User: The target is high-potential iron-sulfur protein: MKTSRRHFLMLSVGMSSSLMLSRIAFADTADTLSEADPKAQAVGYKEDASMVDKAKFPAYTAGQTCANCSLFQGKATDTYGGCTLFGDKQVAARGWCSSYSNM

The starting binder is a nanobody: EVQLVESGGGLVQPGGSLTLSCAASGFIENILLMAWYRQAPGKKRELVAGILSDGQPNYMDSVKGRFTISRDNAKNSVYLQMNSLRAEDTAVYYCARWDLIIGPLPYVKISWGQGTLVTVSS

The two are predicted to dock like this:
Amino acid sequence: MKTSRRHFLMLSVGMSSSLMLSRIAFADTADTLSEADPKAQAVGYKEDASMVDKAKFPAYTAGQTCANCSLFQGKATDTYGGCTLFGDKQVAARGWCSSYSNM
Amino acid sequence: EVQLVESGGGLVQPGGSLTLSCAASGFIENILLMAWYRQAPGKKRELVAGILSDGQPNYMDSVKGRFTISRDNAKNSVYLQMNSLRAEDTAVYYCARWDLIIGPLPYVKISWGQGTLVTVSS
């Protein structure tokens, strides 16, 4: 049912169900940091670094990602990996936040 | 300006113990993370242990069970208790801290200490 439900959501593009999607909250992202998480918002976390608002985060420079951040705990080939700042949550290797450090 | 001062490094025999301390001075609003990193000669700086503002610790695999990170908020200090030391633990150990600076445009400030040398040798 869960895999079928994910497929139905993708296949049912014409449904006006954005409100329903936002609230049948699936905890399948329990180990993945959500951009909506208050802690993620506090540091401007984006799963895709190209989506960073440079006006709000002028220190962001293209090429900075979680994959080359001092806090990243994943391997170079991982799509997602741990981050020391977020405890047991996984962050996108191509993501970014204002806590970025490359020491 | 936040300054971090490490202490407690030194020469110790294998199997021995050391306690590293990191004292912070200056104005401190919202601490996100305090961490210990180390860098051995010819190697990249690596995370050893971190502690979140709620006290949740994190350790690299090779130090789990041997090292304990802790903090004393009243003294603005973080500690690394290192037990069962091995030759591969020889490195310069760095304290690092991430602070959330609140204001009209909030930002994260990252501070690093100067390092303290730990040598494990018989």
């Amino acid at each position: 049912m869960k895999t079928s439900r994910r497929h139905f959501l993708m296949l049912s593009v014409g449904m006006s169900s954005s409100l329903m999607l936002s609230r049948i909250a699936f905890a399948d992202t329990a180990d993945t940091l959500s951009e909506a998480d208050p802690k993620a918002q506090a540091v401007g976390y984006k799963e895709d670094a190209s989506m960073v608002d440079k006006a709000k985060f002028p220190a962001y420079t293209a090429g900075q990602t979680c994959a080359n951040c001092s806090l990243f705990q994943g391997k170079a080939t991982d799509t997602y990996g741990g981050c020391t700042l977020f405890g047991d949550k996984q962050v996108a290797a191509r993501g970014w936040c204002s806590s970025y450090s490359n020491m | 300006e936040v300054q971090l001062v490490e202490s407690g490094g030194g020469l110790v025999q294998p199997g021995g113990s050391l306690t590293l301390s990191c004292a912070a001075s200056g104005f401190i609003e919202n601490i996100l993370l305090m961490a210990w990193y180390r860098q051995a000669p010819g190697k990249k700086r690596e995370l050893v242990a971190g502690i979140l503002s709620d006290g949740q610790p994190n350790y690299m695999d090779s130090v789990k069970g041997r090292f304990t990170i802790s903090r004393d908020n009243a003294k603005n200090s973080v500690y690394l208790q290192m037990n069962s030391l091995r030759a591969e633990d020889t490195a310069v150990y760095y304290c690092a801290r991430w602070d959330l600076i609140i204001g009209p445009l909030p930002y994260v400030k990252i501070s690093w200490g100067q390092g303290t040398l730990v040598t494990v040798s018989s």

Where do they meet?

Model: The site is mostly loops, including target Ser70, Leu71, Gln73, Thr84, Leu85, Ser98 to Ser101, and Met103. Target Lys56 and Phe57 lie in another loop nearby, while Lys39, Ala42 and Val43 are helical. All structures here are computed, and each effect on binding is a prediction from the modelled interface, not a measurement.

Numbering runs sequentially along each chain, without an antibody scheme. The binder's CDR1 and CDR2 loops cover target Thr84 and Leu85, CDR3 lies around Ser99, and the framework reaches Ser70, Thr84 and Met103. Each step changes the template, meaning the best binder so far.

User: What does Ile110Trp do in CDR3?

Model: It is predicted to be damaging. Ile110 rests against target Ser101, whereas the variant cannot be placed reliably on the target. The large indole ring may not fit there.

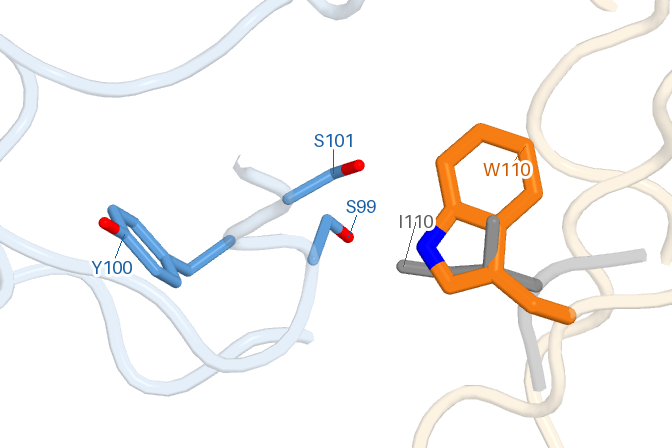
Ile110Trp is shown with the old side chain in gray, the new one in orange, and target Ser99, Tyr100 and Ser101 in blue. Throughout, dashed lines are the polar contacts of just the one model drawn; the text follows the consensus of the predictions, so the two can differ.

User: And Val108Thr, in the same loop?

Model: This is predicted to be tolerated, with no clear gain, so the template stays. Valine contacts target Val43, Ser98 and Ser99. Threonine has a similar shape but carries a hydroxyl, and it hydrogen-bonds to both serines while losing Val43. The gain and loss may cancel.

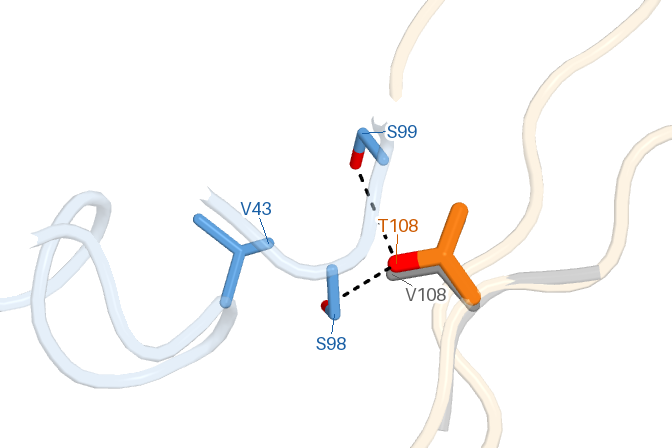
Val108Thr appears beside target Val43, Ser98 and Ser99.

User: What about Glu29Tyr in CDR1?

Model: The change is predicted to be damaging. Glu29 has no lasting contact with the target and the variant's placement is uncertain, so the contacts do not explain this result.

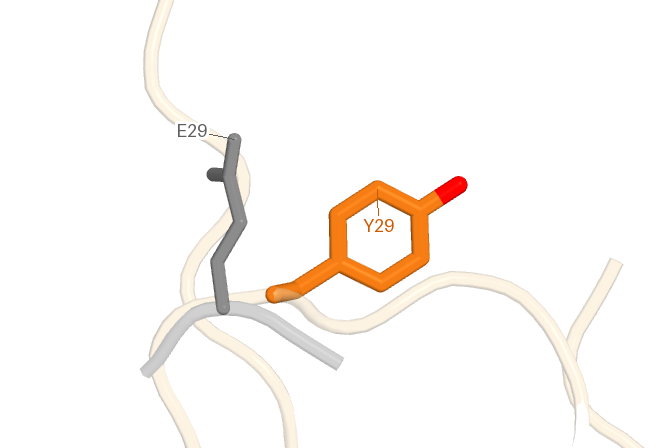
Glu29Tyr is overlaid on the template's pose, with no target residue near enough to draw.

User: How does Val108Tyr fare?

Model: It too is predicted to be damaging. Valine's fit against target Val43, Ser98 and Ser99 gives way to an ill-defined complex. Since threonine is tolerated, the position may suit a compact, branched side chain better than a long aromatic one.

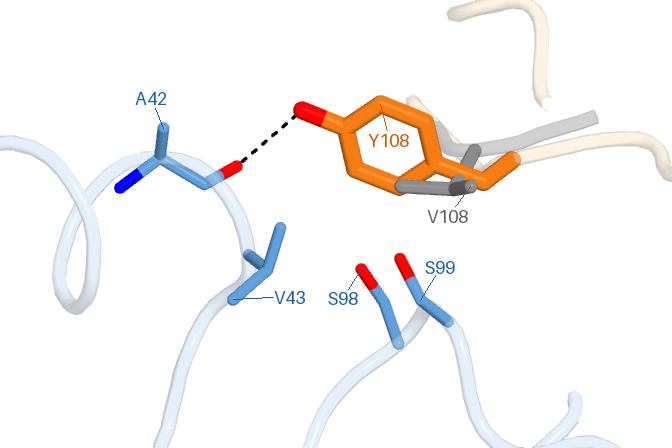
Val108Tyr is drawn with target Ala42, Val43, Ser98 and Ser99.

User: What if Leu32Thr in CDR1 comes with Gly50Arg in CDR2?

Model: Together they are predicted to be damaging. In the template, Leu32 leans on target Leu85 and Gly50 grazes Thr84, but the variant has no dependable binding mode. Lost hydrophobic contact or crowding by arginine could each be responsible.

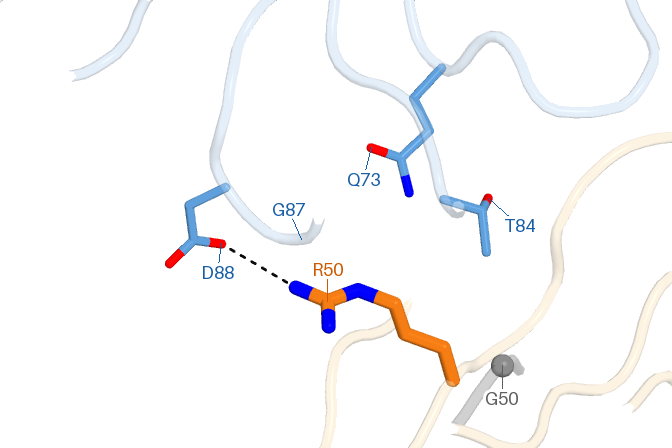
Gly50Arg is shown near target Gln73, Thr84, Gly87 and Asp88.

User: What happens with Ile110Thr?

Model: This step is predicted to be damaging. Isoleucine's contact with target Ser101 has no trustworthy counterpart in the variant. With both tryptophan and threonine disfavored, a medium-sized aliphatic side chain seems to suit this position.

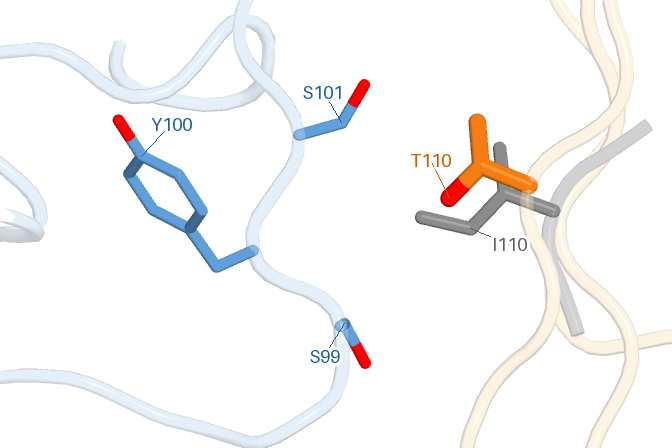
Ile110Thr appears alongside target Ser99, Tyr100 and Ser101.

User: And Tyr107Gly in CDR3?

Model: It is predicted to be advantageous and enters the template. Tyr107 makes no consistent target contact, and glycine only brushes target Phe57 and Ser98. The gains lie elsewhere: binder Pro106 now settles against Phe57, and framework Tyr37 adds a hydrogen bond to target Ser70. Removing the ring, or allowing the backbone angles open to glycine, may help the loop sit closer.

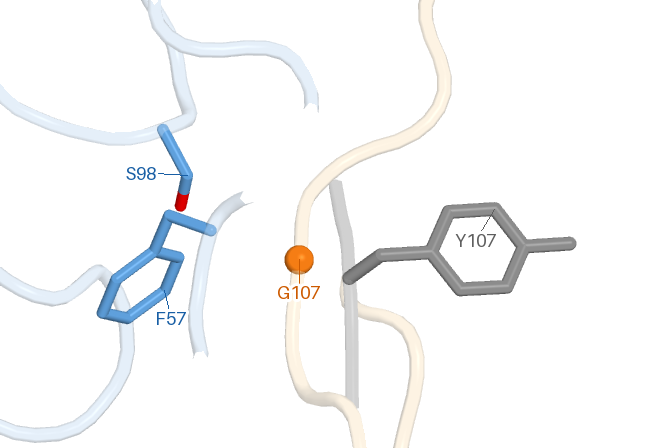
Tyr107Gly is drawn with target Phe57 and Ser98.

User: What comes of combining Trp98Tyr and Val108Thr in CDR3?

Model: The pair is predicted to be advantageous, and both changes carry forward. Tyr98 keeps tryptophan's packing against target Leu71 and Ser99, but hydrogen-bonds to Ser101 instead of the Ser99 backbone. Thr108 keeps valine's contact with target Ser98 and Ser99 and adds hydrogen bonds to their side chains and backbones. Binder Leu105 and Pro106 also reach target Lys56, while Tyr37 loses its added bond and Ile110 eases away from Ser101.

Hydroxyl groups plausibly suit this serine-rich stretch. Neither change can take sole credit, though Val108Thr alone is neutral in the starting binder.

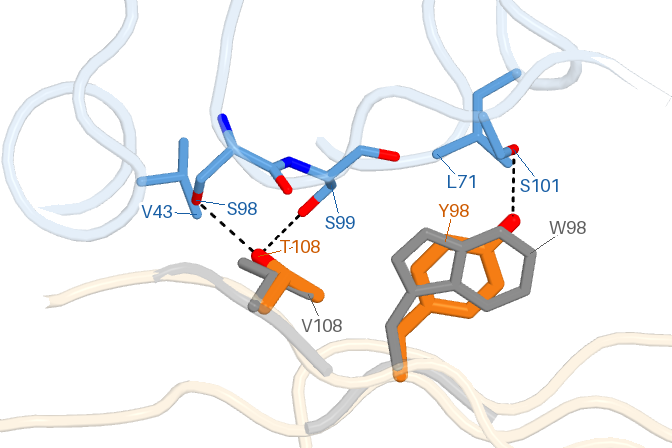
Trp98Tyr and Val108Thr are shown among target Val43, Leu71, Ser98, Ser99 and Ser101.

User: What does Tyr98Arg do to that template?

Model: It is predicted to be severely damaging. Tyrosine lies against target Leu71 and Ser99 and bonds to Ser101, while the arginine variant finds no convincing pose. A flexible, charged side chain is probably a poor substitute for a ring on this uncharged patch.

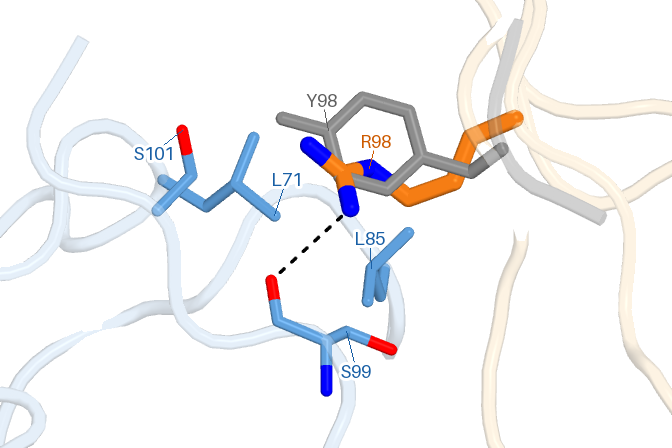
Tyr98Arg appears with target Leu71, Leu85, Ser99 and Ser101.

User: And Tyr98Gln with Leu105Tyr, also in CDR3?

Model: That combination is predicted to be highly damaging. It replaces both the ring on target Leu71 and the leucine on Lys56, and the resulting complex is too uncertain to read. Losing the ring is a plausible cause, but Leu105Tyr may contribute.

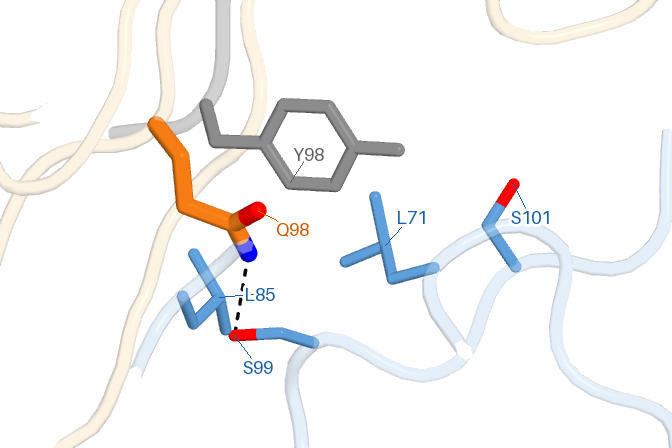
Tyr98Gln is drawn beside target Leu71, Leu85, Ser99 and Ser101.

User: How about Asn58Gly in CDR2 with Pro106Ile in CDR3?

Model: These are predicted to be damaging together. Asn58 hydrogen-bonds to target Gln73 and contacts Thr84, whereas glycine merely skims Gln73. Ile106 retains proline's contacts with target Lys56 and Phe57 and adds a backbone hydrogen bond to Lys56. Binder Gln56 and Leu105 gain contacts with target Gly87 and Pro58, respectively, but Tyr98 loses its packing on Ser99 and Thr108 its bond to that backbone. The losses apparently outweigh the gains.

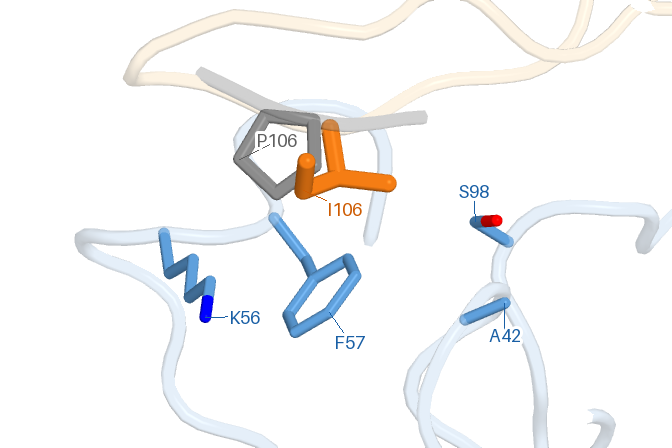
Pro106Ile is shown with target Ala42, Lys56, Phe57 and Ser98.

User: What follows from Gln56Leu in CDR2 plus Ile110Asn?

Model: The step is predicted to be strongly damaging. Both positions touch the target only lightly before and after, 56 near target Gly87 and 110 near Tyr100 and Ser101. Binder Tyr98 also stops packing against Ser99. This fits a preference for isoleucine at 110, but neither change is isolated, and the contacts hardly explain so large an effect.

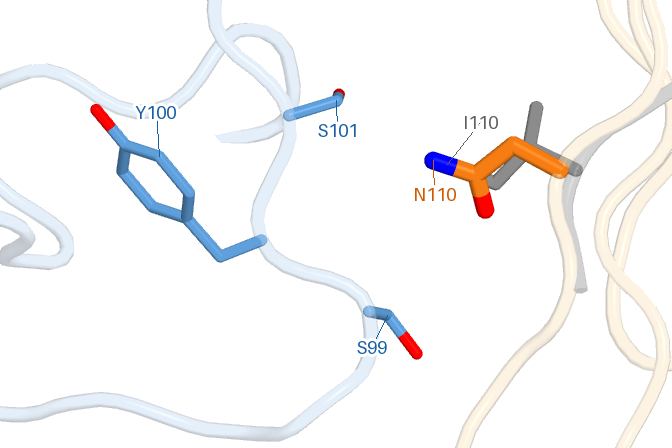
Ile110Asn appears near target Ser99, Tyr100 and Ser101.

User: What about Thr108Asn?

Model: It is predicted to be severely damaging. Threonine both packs against and hydrogen-bonds to target Ser98 and Ser99, while the asparagine variant cannot be positioned with confidence. Polarity alone seems insufficient. The branching next to the backbone that valine and threonine share may be what fits.

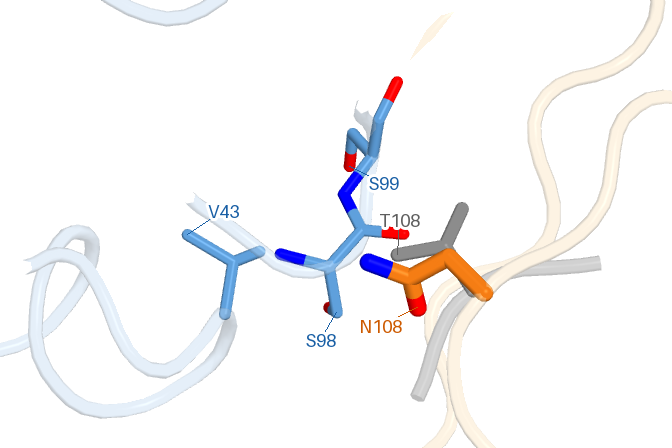
Thr108Asn is overlaid on the template's pose beside target Val43, Ser98 and Ser99.

User: And Leu33Phe in CDR1 with Gly107His?

Model: This pair is predicted to be highly damaging. Phenylalanine contacts target Leu71 and Thr84 just as leucine does. Histidine still brushes target Ser98 but loses glycine's light touch on Phe57, and binder Thr108 loses its bond to the Ser99 backbone. A bulky residue at 107 may disturb the loop, although Phe33 could share the blame.

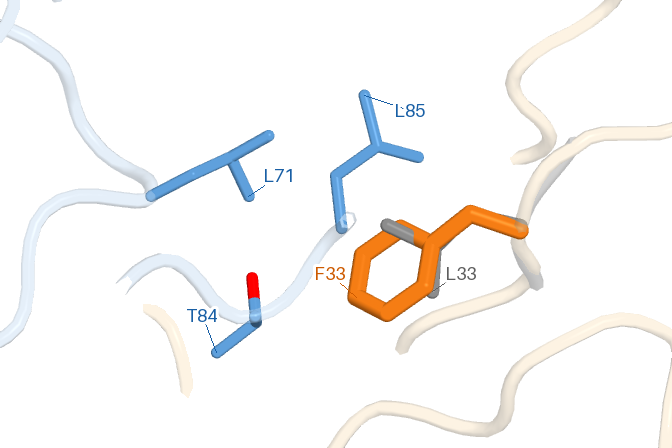
Leu33Phe is drawn with target Leu71, Thr84 and Leu85.

User: How do Gln56Tyr and Thr108Val fare together?

Model: They are predicted to be tolerated, leaving the template unchanged. Tyr56 lies against target Gly87 and Asp88, which glutamine scarcely reaches. Val108 contacts target Val43 and both serines, but of the hydrogen bonding at this position only a backbone link to Ser98 remains. Binder Leu32 gains contact with target Leu85, while Asn58 and Tyr98 lose their bonds to Gln73 and Ser101. Extra packing may offset the lost hydrogen bonds.

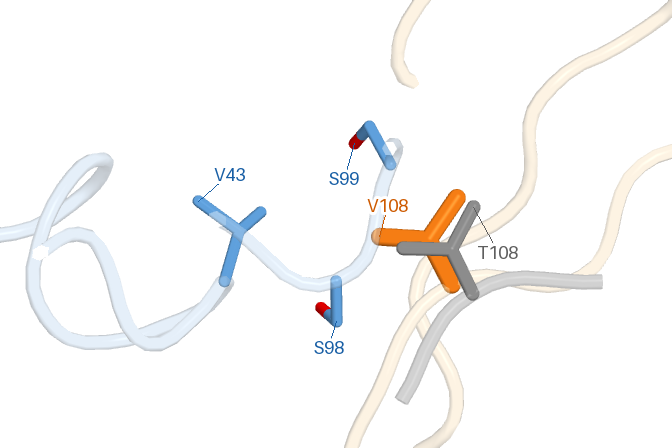
Thr108Val is shown beside target Val43, Ser98 and Ser99.

User: What does Pro106Lys do?

Model: It is predicted to be neutral and is not carried forward. Lysine keeps the contact with target Phe57 and trades packing on Lys56 for a backbone-to-backbone hydrogen bond, while binder Leu105 loses touch with Lys56. Isoleucine at 106 makes that bond too, probably because both have the backbone NH that proline lacks.

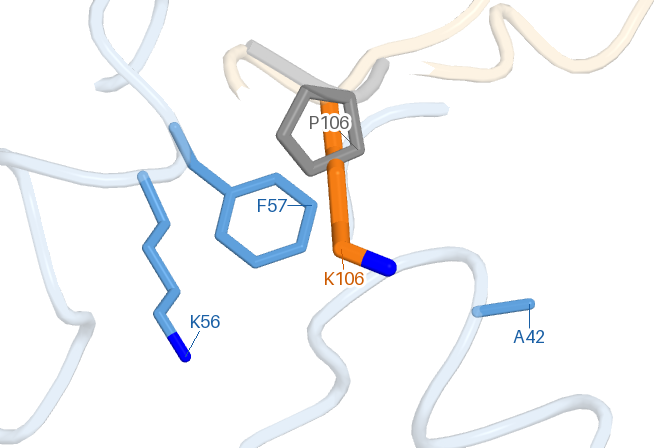
Pro106Lys appears with target Ala42, Lys56 and Phe57.

User: And Tyr98His?

Model: The change is predicted to be strongly damaging. Histidine still meets target Leu71 and hydrogen-bonds to Ser99, but lacks tyrosine's packing on Ser99 and bond to Ser101. Binder Leu33 also loses Leu71, and Thr108 loses a bond to Ser99. The smaller, more polar ring may fill the space too poorly to support its neighbors.

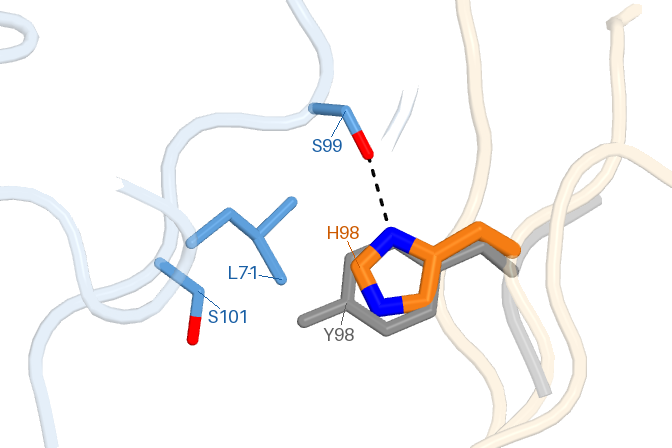
Tyr98His is drawn near target Leu71, Ser99 and Ser101.

User: What about Leu52Pro in CDR2?

Model: It is predicted to be advantageous and joins the template. Leucine presses on target Leu85, whereas proline only grazes Lys39, Thr84 and Leu85. Nearby, however, binder Asp54 now contacts target Lys39 and forms a salt bridge with it. Proline's restricted backbone may shape CDR2 so that these opposite charges meet.

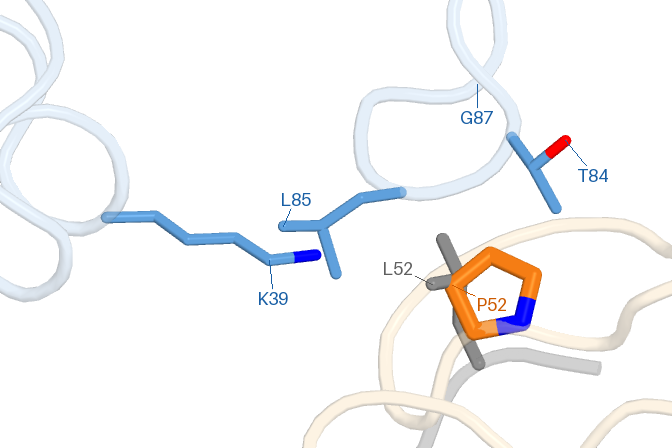
Leu52Pro is shown among target Lys39, Thr84, Leu85 and Gly87.

User: Which design comes out best overall?

Model: The one carrying Leu52Pro, Trp98Tyr, Tyr107Gly and Val108Thr. Together these changes are predicted to be highly advantageous over the start, and the interface is modelled with confidence.

Its sequence is: EVQLVESGGGLVQPGGSLTLSCAASGFIENILLMAWYRQAPGKKRELVAGIPSDGQPNYMDSVKGRFTISRDNAKNSVYLQMNSLRAEDTAVYYCARYDLIIGPLPGTKISWGQGTLVTVSS

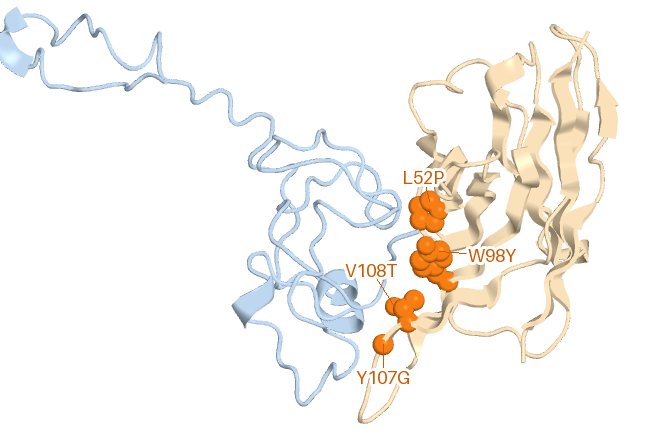
The whole complex is shown with the target in pale blue, the binder in pale orange, and side chains that differ from the start as orange spheres.

User: What does this target want from a binder?

Model: The predictions favor a CDR3 that combines close packing with hydrogen bonds along the target's serine-rich loop. At binder position 98, that means a large aromatic residue against target Leu71 and Ser99, with tyrosine also reaching Ser101. At 108, it means compact, branched threonine or valine against Ser98 and Ser99. Glycine at 107 and proline at 52 are favored, apparently for helping binder Pro106 reach target Phe57 and binder Asp54 reach target Lys39.

Around these, the modelled interface rests on binder Leu33 and Leu47 against target Leu71 and Thr84, binder Asn58 bonding to Gln73, and framework Tyr37 and Trp112 against Met103. Position 106 has some latitude, accepting lysine as well as proline.

The predictions argue against arginine or histidine at 98, tyrosine or asparagine at 108, bulk at 107 and tyrosine at 29. They also favor keeping isoleucine at 110 over a much larger or more polar residue, despite its light contact with the target.